A helical minibinder against SufE

The surface that this binder covered was made of short stretches of helix and their adjoining loops on SufE, a Verrucomicrobiota protein associated with Fe-S metabolism. All structures and binding effects described here came from computation rather than measurement.

The target sequence, possibly one domain of the protein: MSLAEKQSTLVEEIMLIPDAYERLGHIVELGKNADGLSEDLRIDTFKIEGCMSQLWVVPEFKDGLCYFRSESDSAIVKGIASLLCTFYSEAKPEEILANDASFLGEVGITQHLSPNRRNGLSRIVESVQRFAESCLAGS

The starting minibinder, 69 residues long: SERDRRAVREVLDFLLRVLPDALFDRAHLEIYRAGRALRAAGGDDPRLRRRLYRTMERHVREAERLARQ

Modelled complex:
């Protein structure tokens, strides 16, 4: 399934919830149930700089596809990071570079985050795209 | 109901502007869970509606207290 097709499916599913704060609450609840990271992976190497919350994103490139796992000490950040990691995982680097996750604005999530949280969202996307860029340079 | 959803939206918009991120995260989750319980019960349970509104009121009072500092 292409990243564009995955986005369409995800947007359709999220938009079944009529209220934006309810959409955000749903995402936060899903993140609480996500596996997350073992403590040995919560190291500075994977830490996302510039976020007020502690946030780690562990990237992996395997068989031509990127994979991402994350952890955070903030429930909202953990939920959004988990959603983004699932979204971008199992995707080609080229697809990742072509998609800045602007669909989060379309489903109303971005508009219901504090400025610090919106900045954190941007940092996650930048980190994911930087990794995807490095995968192309090394191929 | 739509009236309850509007009240929740207005409260959360206010709390987002006033509360620090950690306190907003907590308030949002508590209010979301109370709203979900009410929706799961059909939206008409007066005890669950009262719990939702008390939860919102508690967080609004805390936000107003912080705003006066």
């Amino acid at each position: 399934m292409s990243l564009a097709e995955k986005q369409s499916t995800l947007v359709e599913e999220i938009m079944l919830i009529p209220d934006a704060y309810e959409r955000l609450g749903h995402i936060v609840e899903l993140g609480k149930n996500a596996d997350g990271l073992s403590e040995d992976l919560r190291i500075d190497t994977f830490k996302i700089e510039g976020c007020m919350s502690q946030l780690w994103v562990v990237p992996e490139f395997k068989d031509g596809l990127c994979y991402f796992r994350s952890e955070s000490d903030s429930a909202i950040v953990k939920g959004i990071a988990s959603l983004l990691c699932t979204f971008y995982s199992e995707a080609k680097p080229e697809e990742i570079l072509a998609n800045d996750a602007s669909f989060l604005g379309e489903v109303g999530i971005t508009q219901h985050l504090s400025p610090n949280r919106r900045n954190g969202l941007s940092r996650i996307v930048e980190s994911v795209q930087r990794f995807a860029e490095s995968c192309l340079a090394g191929s | 109901s739509e009236r309850d959803r509007r009240a929740v939206r207005e409260v959360l918009d206010f709390l987002l502007r006033v509360l620090p991120d950690a306190l907003f995260d907590r308030a949002h989750l508590e209010i979301y869970r109370a709203g979900r319980a009410l929706r799961a019960a059909g939206g008409d349970d007066p005890r669950l509606r009262r719990r939702l509104y008390r939860t919102m009121e508690r967080h609004v009072r805390e936000a107003e207290r912080l705003a006066r500092q």

On the target, Asp19 led into a helix displaying Tyr21, Glu22, Leu24, Gly25, Glu29 and Lys32. Beside it lay Ser74, Ala75 and Ile76, and then a largely polar stretch from His112 to Arg117. The binder met this surface with the first two of its three helices. Each step made one swap in the incumbent, the best design up to that point, and was judged against it.

The first step was Asp25→Glu in the binder's second helix, and with it the binder was predicted to grip the target far better. The aspartate had hydrogen-bonded to target Ser74, rested against Ile76 and formed a salt bridge with Arg117. Glutamate kept all of this, fitted more closely against Ser74 and added a hydrogen bond to the backbone of Ala75, probably because its extra methylene carried the same charge farther. Elsewhere, binder Asp21 gained a hydrogen bond to target Asn116, and binder Leu29 met target Lys32. Glu25 was carried forward.

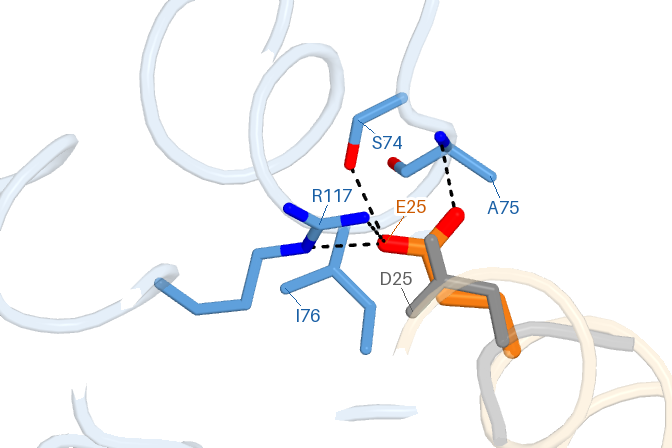
Asp25→Glu, with the old side chain in gray, the new one in orange, and target Ser74, Ala75, Ile76 and Arg117 in blue. Dashes in these pictures mark polar contacts in a single prediction; the text follows the consensus of the predictions, so the two can differ.

The His28→Ile variant, altered in the same helix, was set against the new incumbent, and its computed binding was far inferior. Histidine had hydrogen-bonded to the backbone of target Tyr21 and leaned on Leu24. With isoleucine, the binder could not be placed reliably. A branched aliphatic side chain may have fitted poorly where a flat ring had lain.

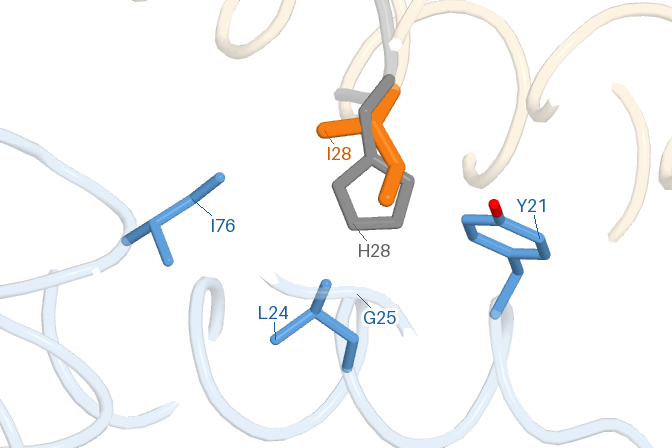
His28→Ile beside target Tyr21, Leu24, Gly25 and Ile76.

Thr55→Ile, in the third helix, counted as a loss for predicted binding. Neither residue made steady contact with the target, so the contacts did not explain the result. The incumbent kept its threonine.

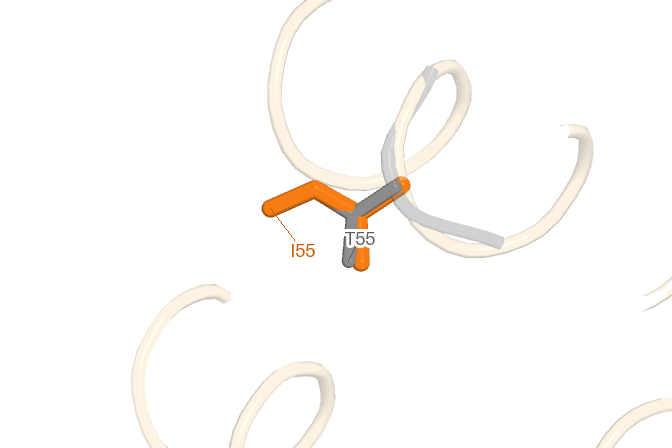
Thr55→Ile, with no target residue near enough to be drawn.

With Arg36→Glu in the second helix, the binder's modelled grip was far worse. In the incumbent, the arginine had formed a salt bridge with target Glu29. The swap put an acid opposite an acid, presumably turning attraction into repulsion, and no dependable bound arrangement emerged.

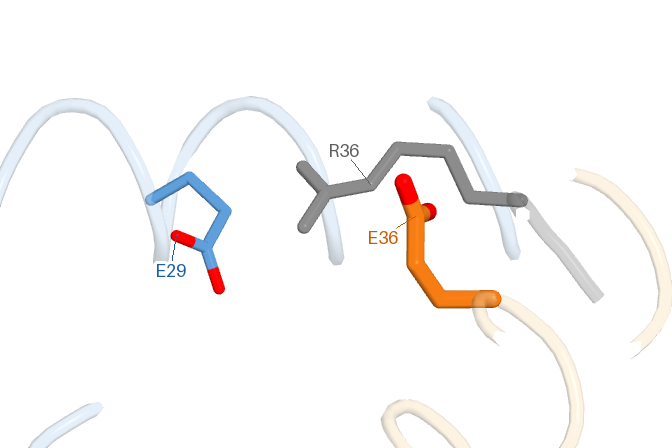
Arg36→Glu beside target Glu29.

When Asp13→Met, in the first helix, was compared with the incumbent, its predicted binding proved far weaker. The aspartate had lain against target Tyr21 and hydrogen-bonded to it. Methionine is longer and a poor hydrogen-bond partner, which may be why the variant's position on the target became uncertain.

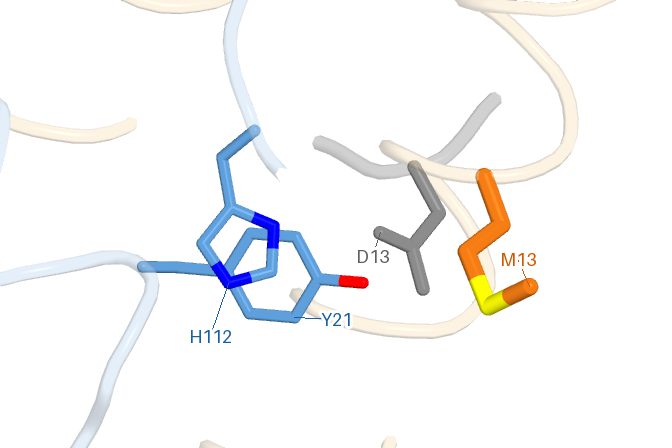
Asp13→Met with target Tyr21 and His112.

Leu16→Met, a turn farther along the first helix, was a heavy loss in computed binding. Leucine had nestled against the target loop at His112 and Ser114, whereas the variant gave no trustworthy complex. Both side chains are hydrophobic, so leucine's compact, branched shape seemed to matter. The incumbent stood.

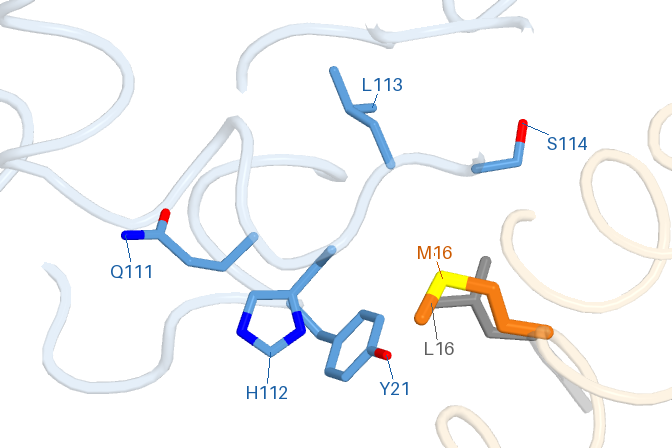
Leu16→Met with target Tyr21, His112, Leu113 and Ser114.

With Ala67→Leu, near the end of the third helix, the binder was predicted to hold the target better. Neither side chain touched the target steadily, and the only change at the interface was that binder Glu25 lost its close fit against target Ser74 while keeping the hydrogen bond. The contacts therefore left the gain unexplained. Leu67 joined Glu25 in the incumbent.

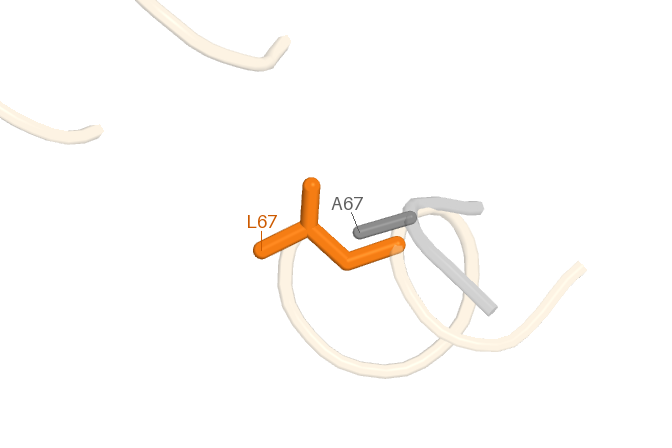
Ala67→Leu, with no target residue close enough to appear.

The Arg9→Tyr variant, changed in the first helix, was set against this incumbent and found far inferior in modelled binding. Arginine had paired with target Asp19 while lying against Tyr21. Tyrosine offered a ring for packing but no positive charge, and the missing salt bridge plausibly explained why the binder had no clear placement.

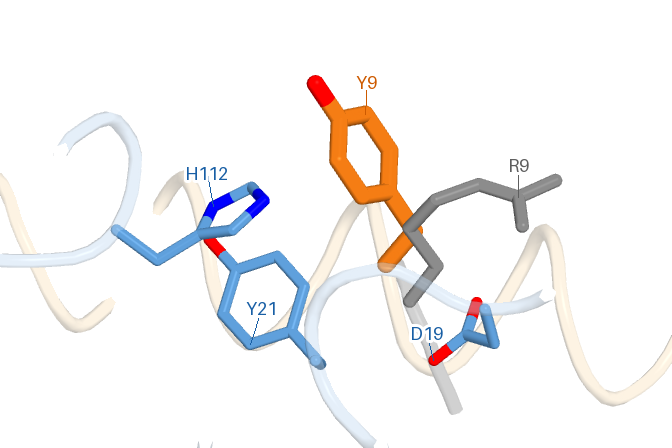
Arg9→Tyr near target Asp19, Tyr21 and His112.

Leu16→Phe amounted to a large setback for predicted binding. Leucine's fit against target His112 and Ser114 gave way to a complex too uncertain to interpret. Since a bulky ring and a flexible methionine had both fared badly here, the loop appeared to select for shape as well as hydrophobic character.

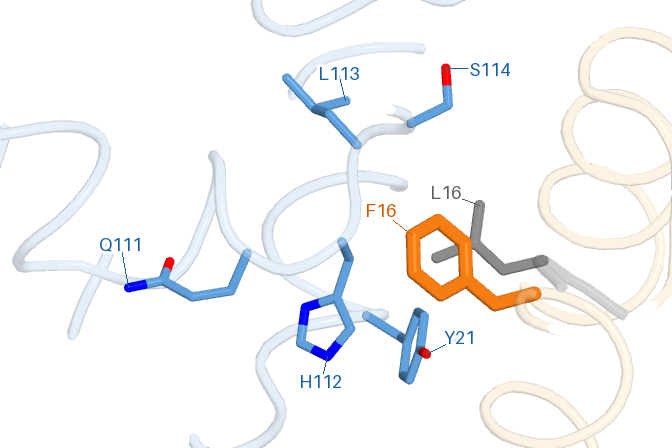
Leu16→Phe with target Tyr21 and the stretch from Gln111 to Ser114.

With Glu25→Gly, the binder was expected to grip far less well. Glycine had no side chain to replace the hydrogen bonds to target Ser74 and Ala75, the contact with Ile76 or the salt bridge to Arg117, and the variant had no reliable bound position. Glycine also tends to loosen helices, which may have added to the cost.

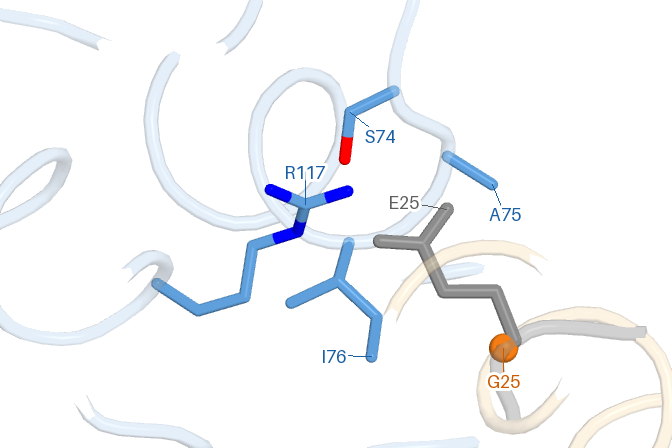
Glu25→Gly laid onto the earlier design's pose, with target Ser74, Ala75, Ile76 and Arg117.

Weighed against the incumbent, Phe24→Leu in the second helix came out far behind in computed binding. The phenyl ring had touched both target Tyr21 and Ile76, bridging separate parts of the target chain. The smaller leucine probably could not span them, although the variant's placement was too doubtful to show this.

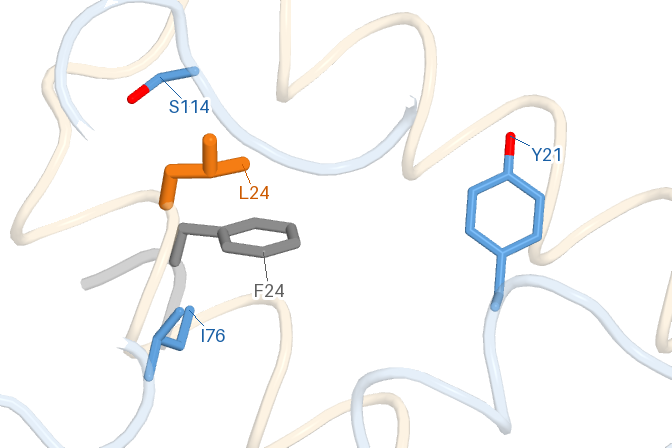
Phe24→Leu among target Tyr21, Ile76 and Ser114.

The next step, Arg9→Phe, was a severe loss for predicted binding. Like tyrosine, phenylalanine gave up the salt bridge to target Asp19 and yielded no well-defined complex. Together the two swaps suggested that an aromatic neighbour for target Tyr21, with or without a hydroxyl, could not make up for the charge.

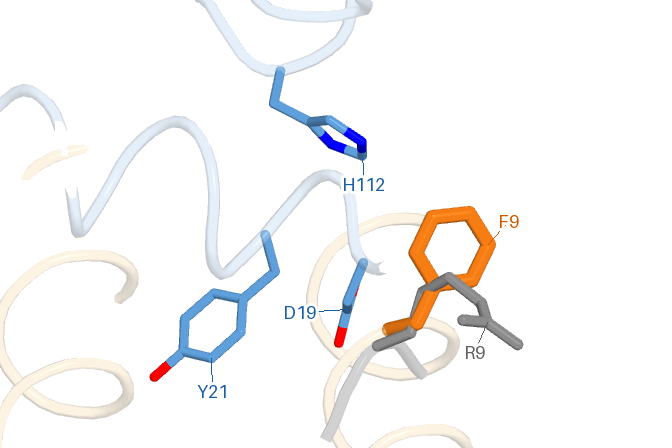
Arg9→Phe near target Asp19, Tyr21 and His112.

With Tyr32→Met in the second helix, the modelled grip was worse. Tyrosine had lain along the target helix across Glu22, Gly25 and Glu29. Methionine still reached the target, but at Tyr21 and Glu22. Target Glu29 also lost its contact with binder Leu29 and its salt bridge with binder Arg33, so the broad ring may have helped to seat its neighbours. Tyrosine stayed.

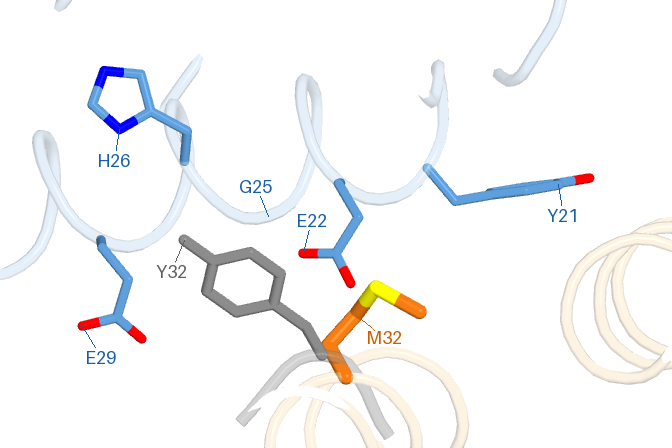
Tyr32→Met alongside target Tyr21, Glu22, Gly25, His26 and Glu29.

The Asp21→Ala variant, altered early in the second helix, was compared with the incumbent, and its predicted binding was far poorer. The aspartate had hydrogen-bonded to target Ser114 and Asn116 and sat against Arg117 in a salt bridge. A methyl group could supply none of that polar chemistry, the likely reason that no convincing complex remained.

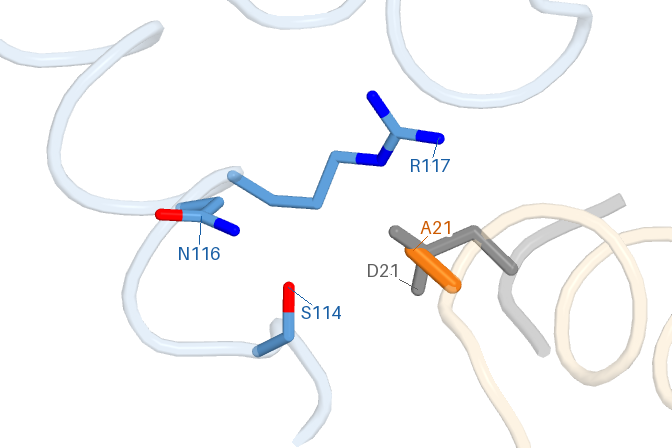
Asp21→Ala with target Ser114, Asn116 and Arg117.

Arg33→Glu, also in the second helix, ranked as a large loss in computed binding. The arginine had formed a salt bridge with target Glu29, and reversing its charge left the binder's position unresolved. As at binder position 36, repulsion from Glu29 was a plausible cause, and the nearby target Lys32 apparently did not compensate.

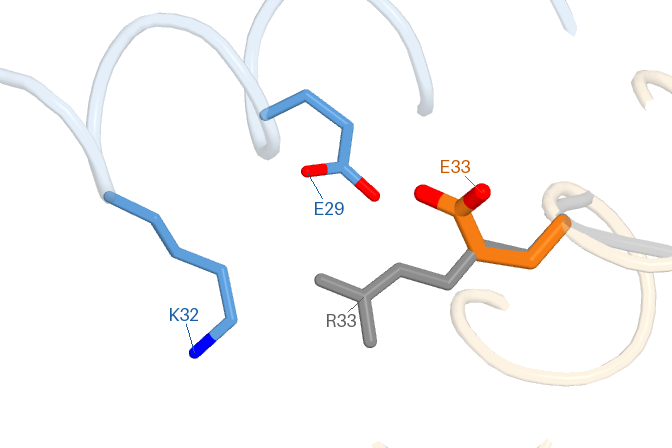
Arg33→Glu laid onto the earlier design's pose, with target Glu29 and Lys32.

With Asp13→Glu, the binder was predicted to hold the target far more weakly. The swap preserved the charge of the aspartate that had hydrogen-bonded to target Tyr21, yet the variant could not be placed with any assurance. The same lengthening had helped at binder position 25, but here it may have pushed the carboxylate past a partner already within reach.

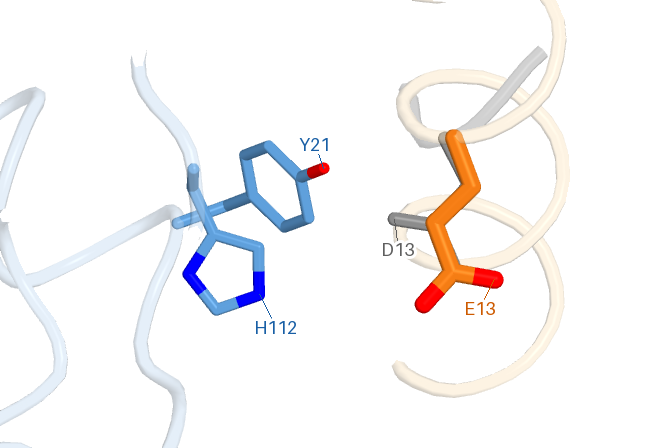
Asp13→Glu with target Tyr21 and His112.

Asp13→Met was then tried again, now against the incumbent carrying Leu67, and its modelled binding was far inferior. The aspartate's hydrogen bond and close contact with target Tyr21 again gave way to an uncertain complex. Methionine and glutamate are both longer than aspartate, which suggested that this site favored a short polar side chain.

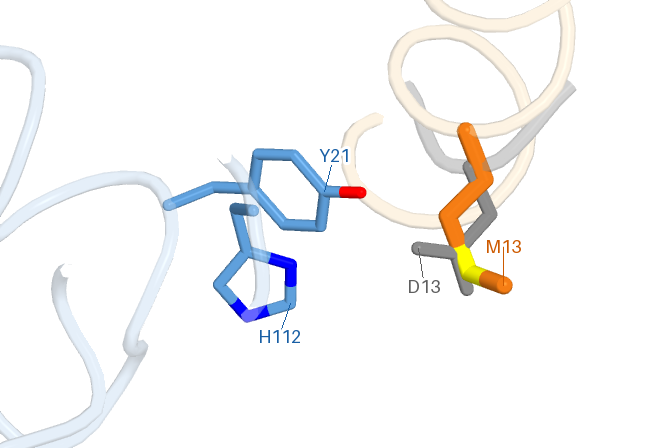
Asp13→Met beside target Tyr21 and His112.

His28→Phe counted as a large win for predicted binding. Histidine's hydrogen bond to the backbone of target Tyr21 was given up, but the phenyl ring kept the contact with Leu24 and also lay against Tyr21 and Gly25. A glycine leaves an open patch on a helix, and a flat ring probably covered it in a way that isoleucine could not. Binder Glu25 also settled against target Ser74 and Ala75 and gained a hydrogen bond to the backbone of Ile76. In exchange, binder Asp13 no longer pressed against target Tyr21, though it remained hydrogen-bonded, and binder Leu29 and Tyr32 lost touch with target Glu29. Phe28 was kept.

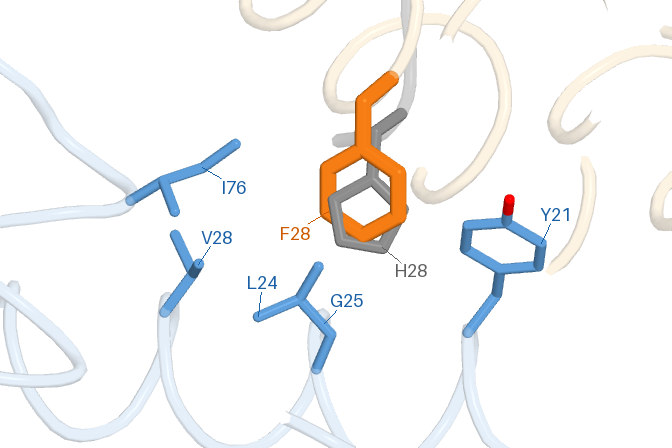
His28→Phe among target Tyr21, Leu24, Gly25, Val28 and Ile76.

The best design overall thus carried Asp25→Glu, His28→Phe and Ala67→Leu. Its predicted binding was far better than that of the starting design, and its interface was modelled with confidence.

The final sequence: SERDRRAVREVLDFLLRVLPDALFERAFLEIYRAGRALRAAGGDDPRLRRRLYRTMERHVREAERLLRQ

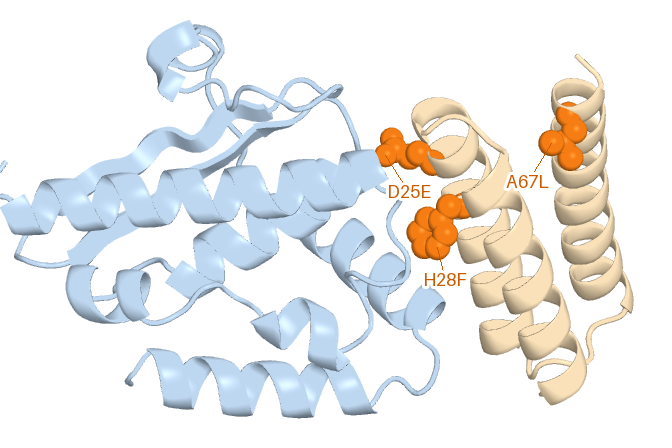
The whole final complex, with the target in pale blue, the binder in pale orange and the side chains that differ from the start as orange spheres.

The predictions favored a binder whose second helix laid aromatic rings on this target: Phe24 against target Ile76, Phe28 over Tyr21, Leu24 and Gly25, and Tyr32 over Glu22 and Gly25. Beside these they favored acids of suitable reach, with Glu25 extending to target Ser74, the adjoining backbone and Arg117, Asp21 at target Ser114, and the short Asp13 at target Tyr21. Binder Leu16 suited the target's His112 loop. Arginines answered the target's acids, with Arg9 at Asp19, Arg33 and Arg36 at Glu29, and Arg39, which was never varied, at Glu22. Away from the interface, binder Thr55 and Leu67 were preferred for reasons the contacts did not reveal.

The changes that the predictions argued against were acids facing target Glu29, aliphatic side chains in place of the rings, and uncharged replacements at binder positions 9, 13, 21 and 25. Even conservative swaps were costly at positions 13 and 16, where this surface appeared to ask for a particular length and shape as well as a particular chemistry.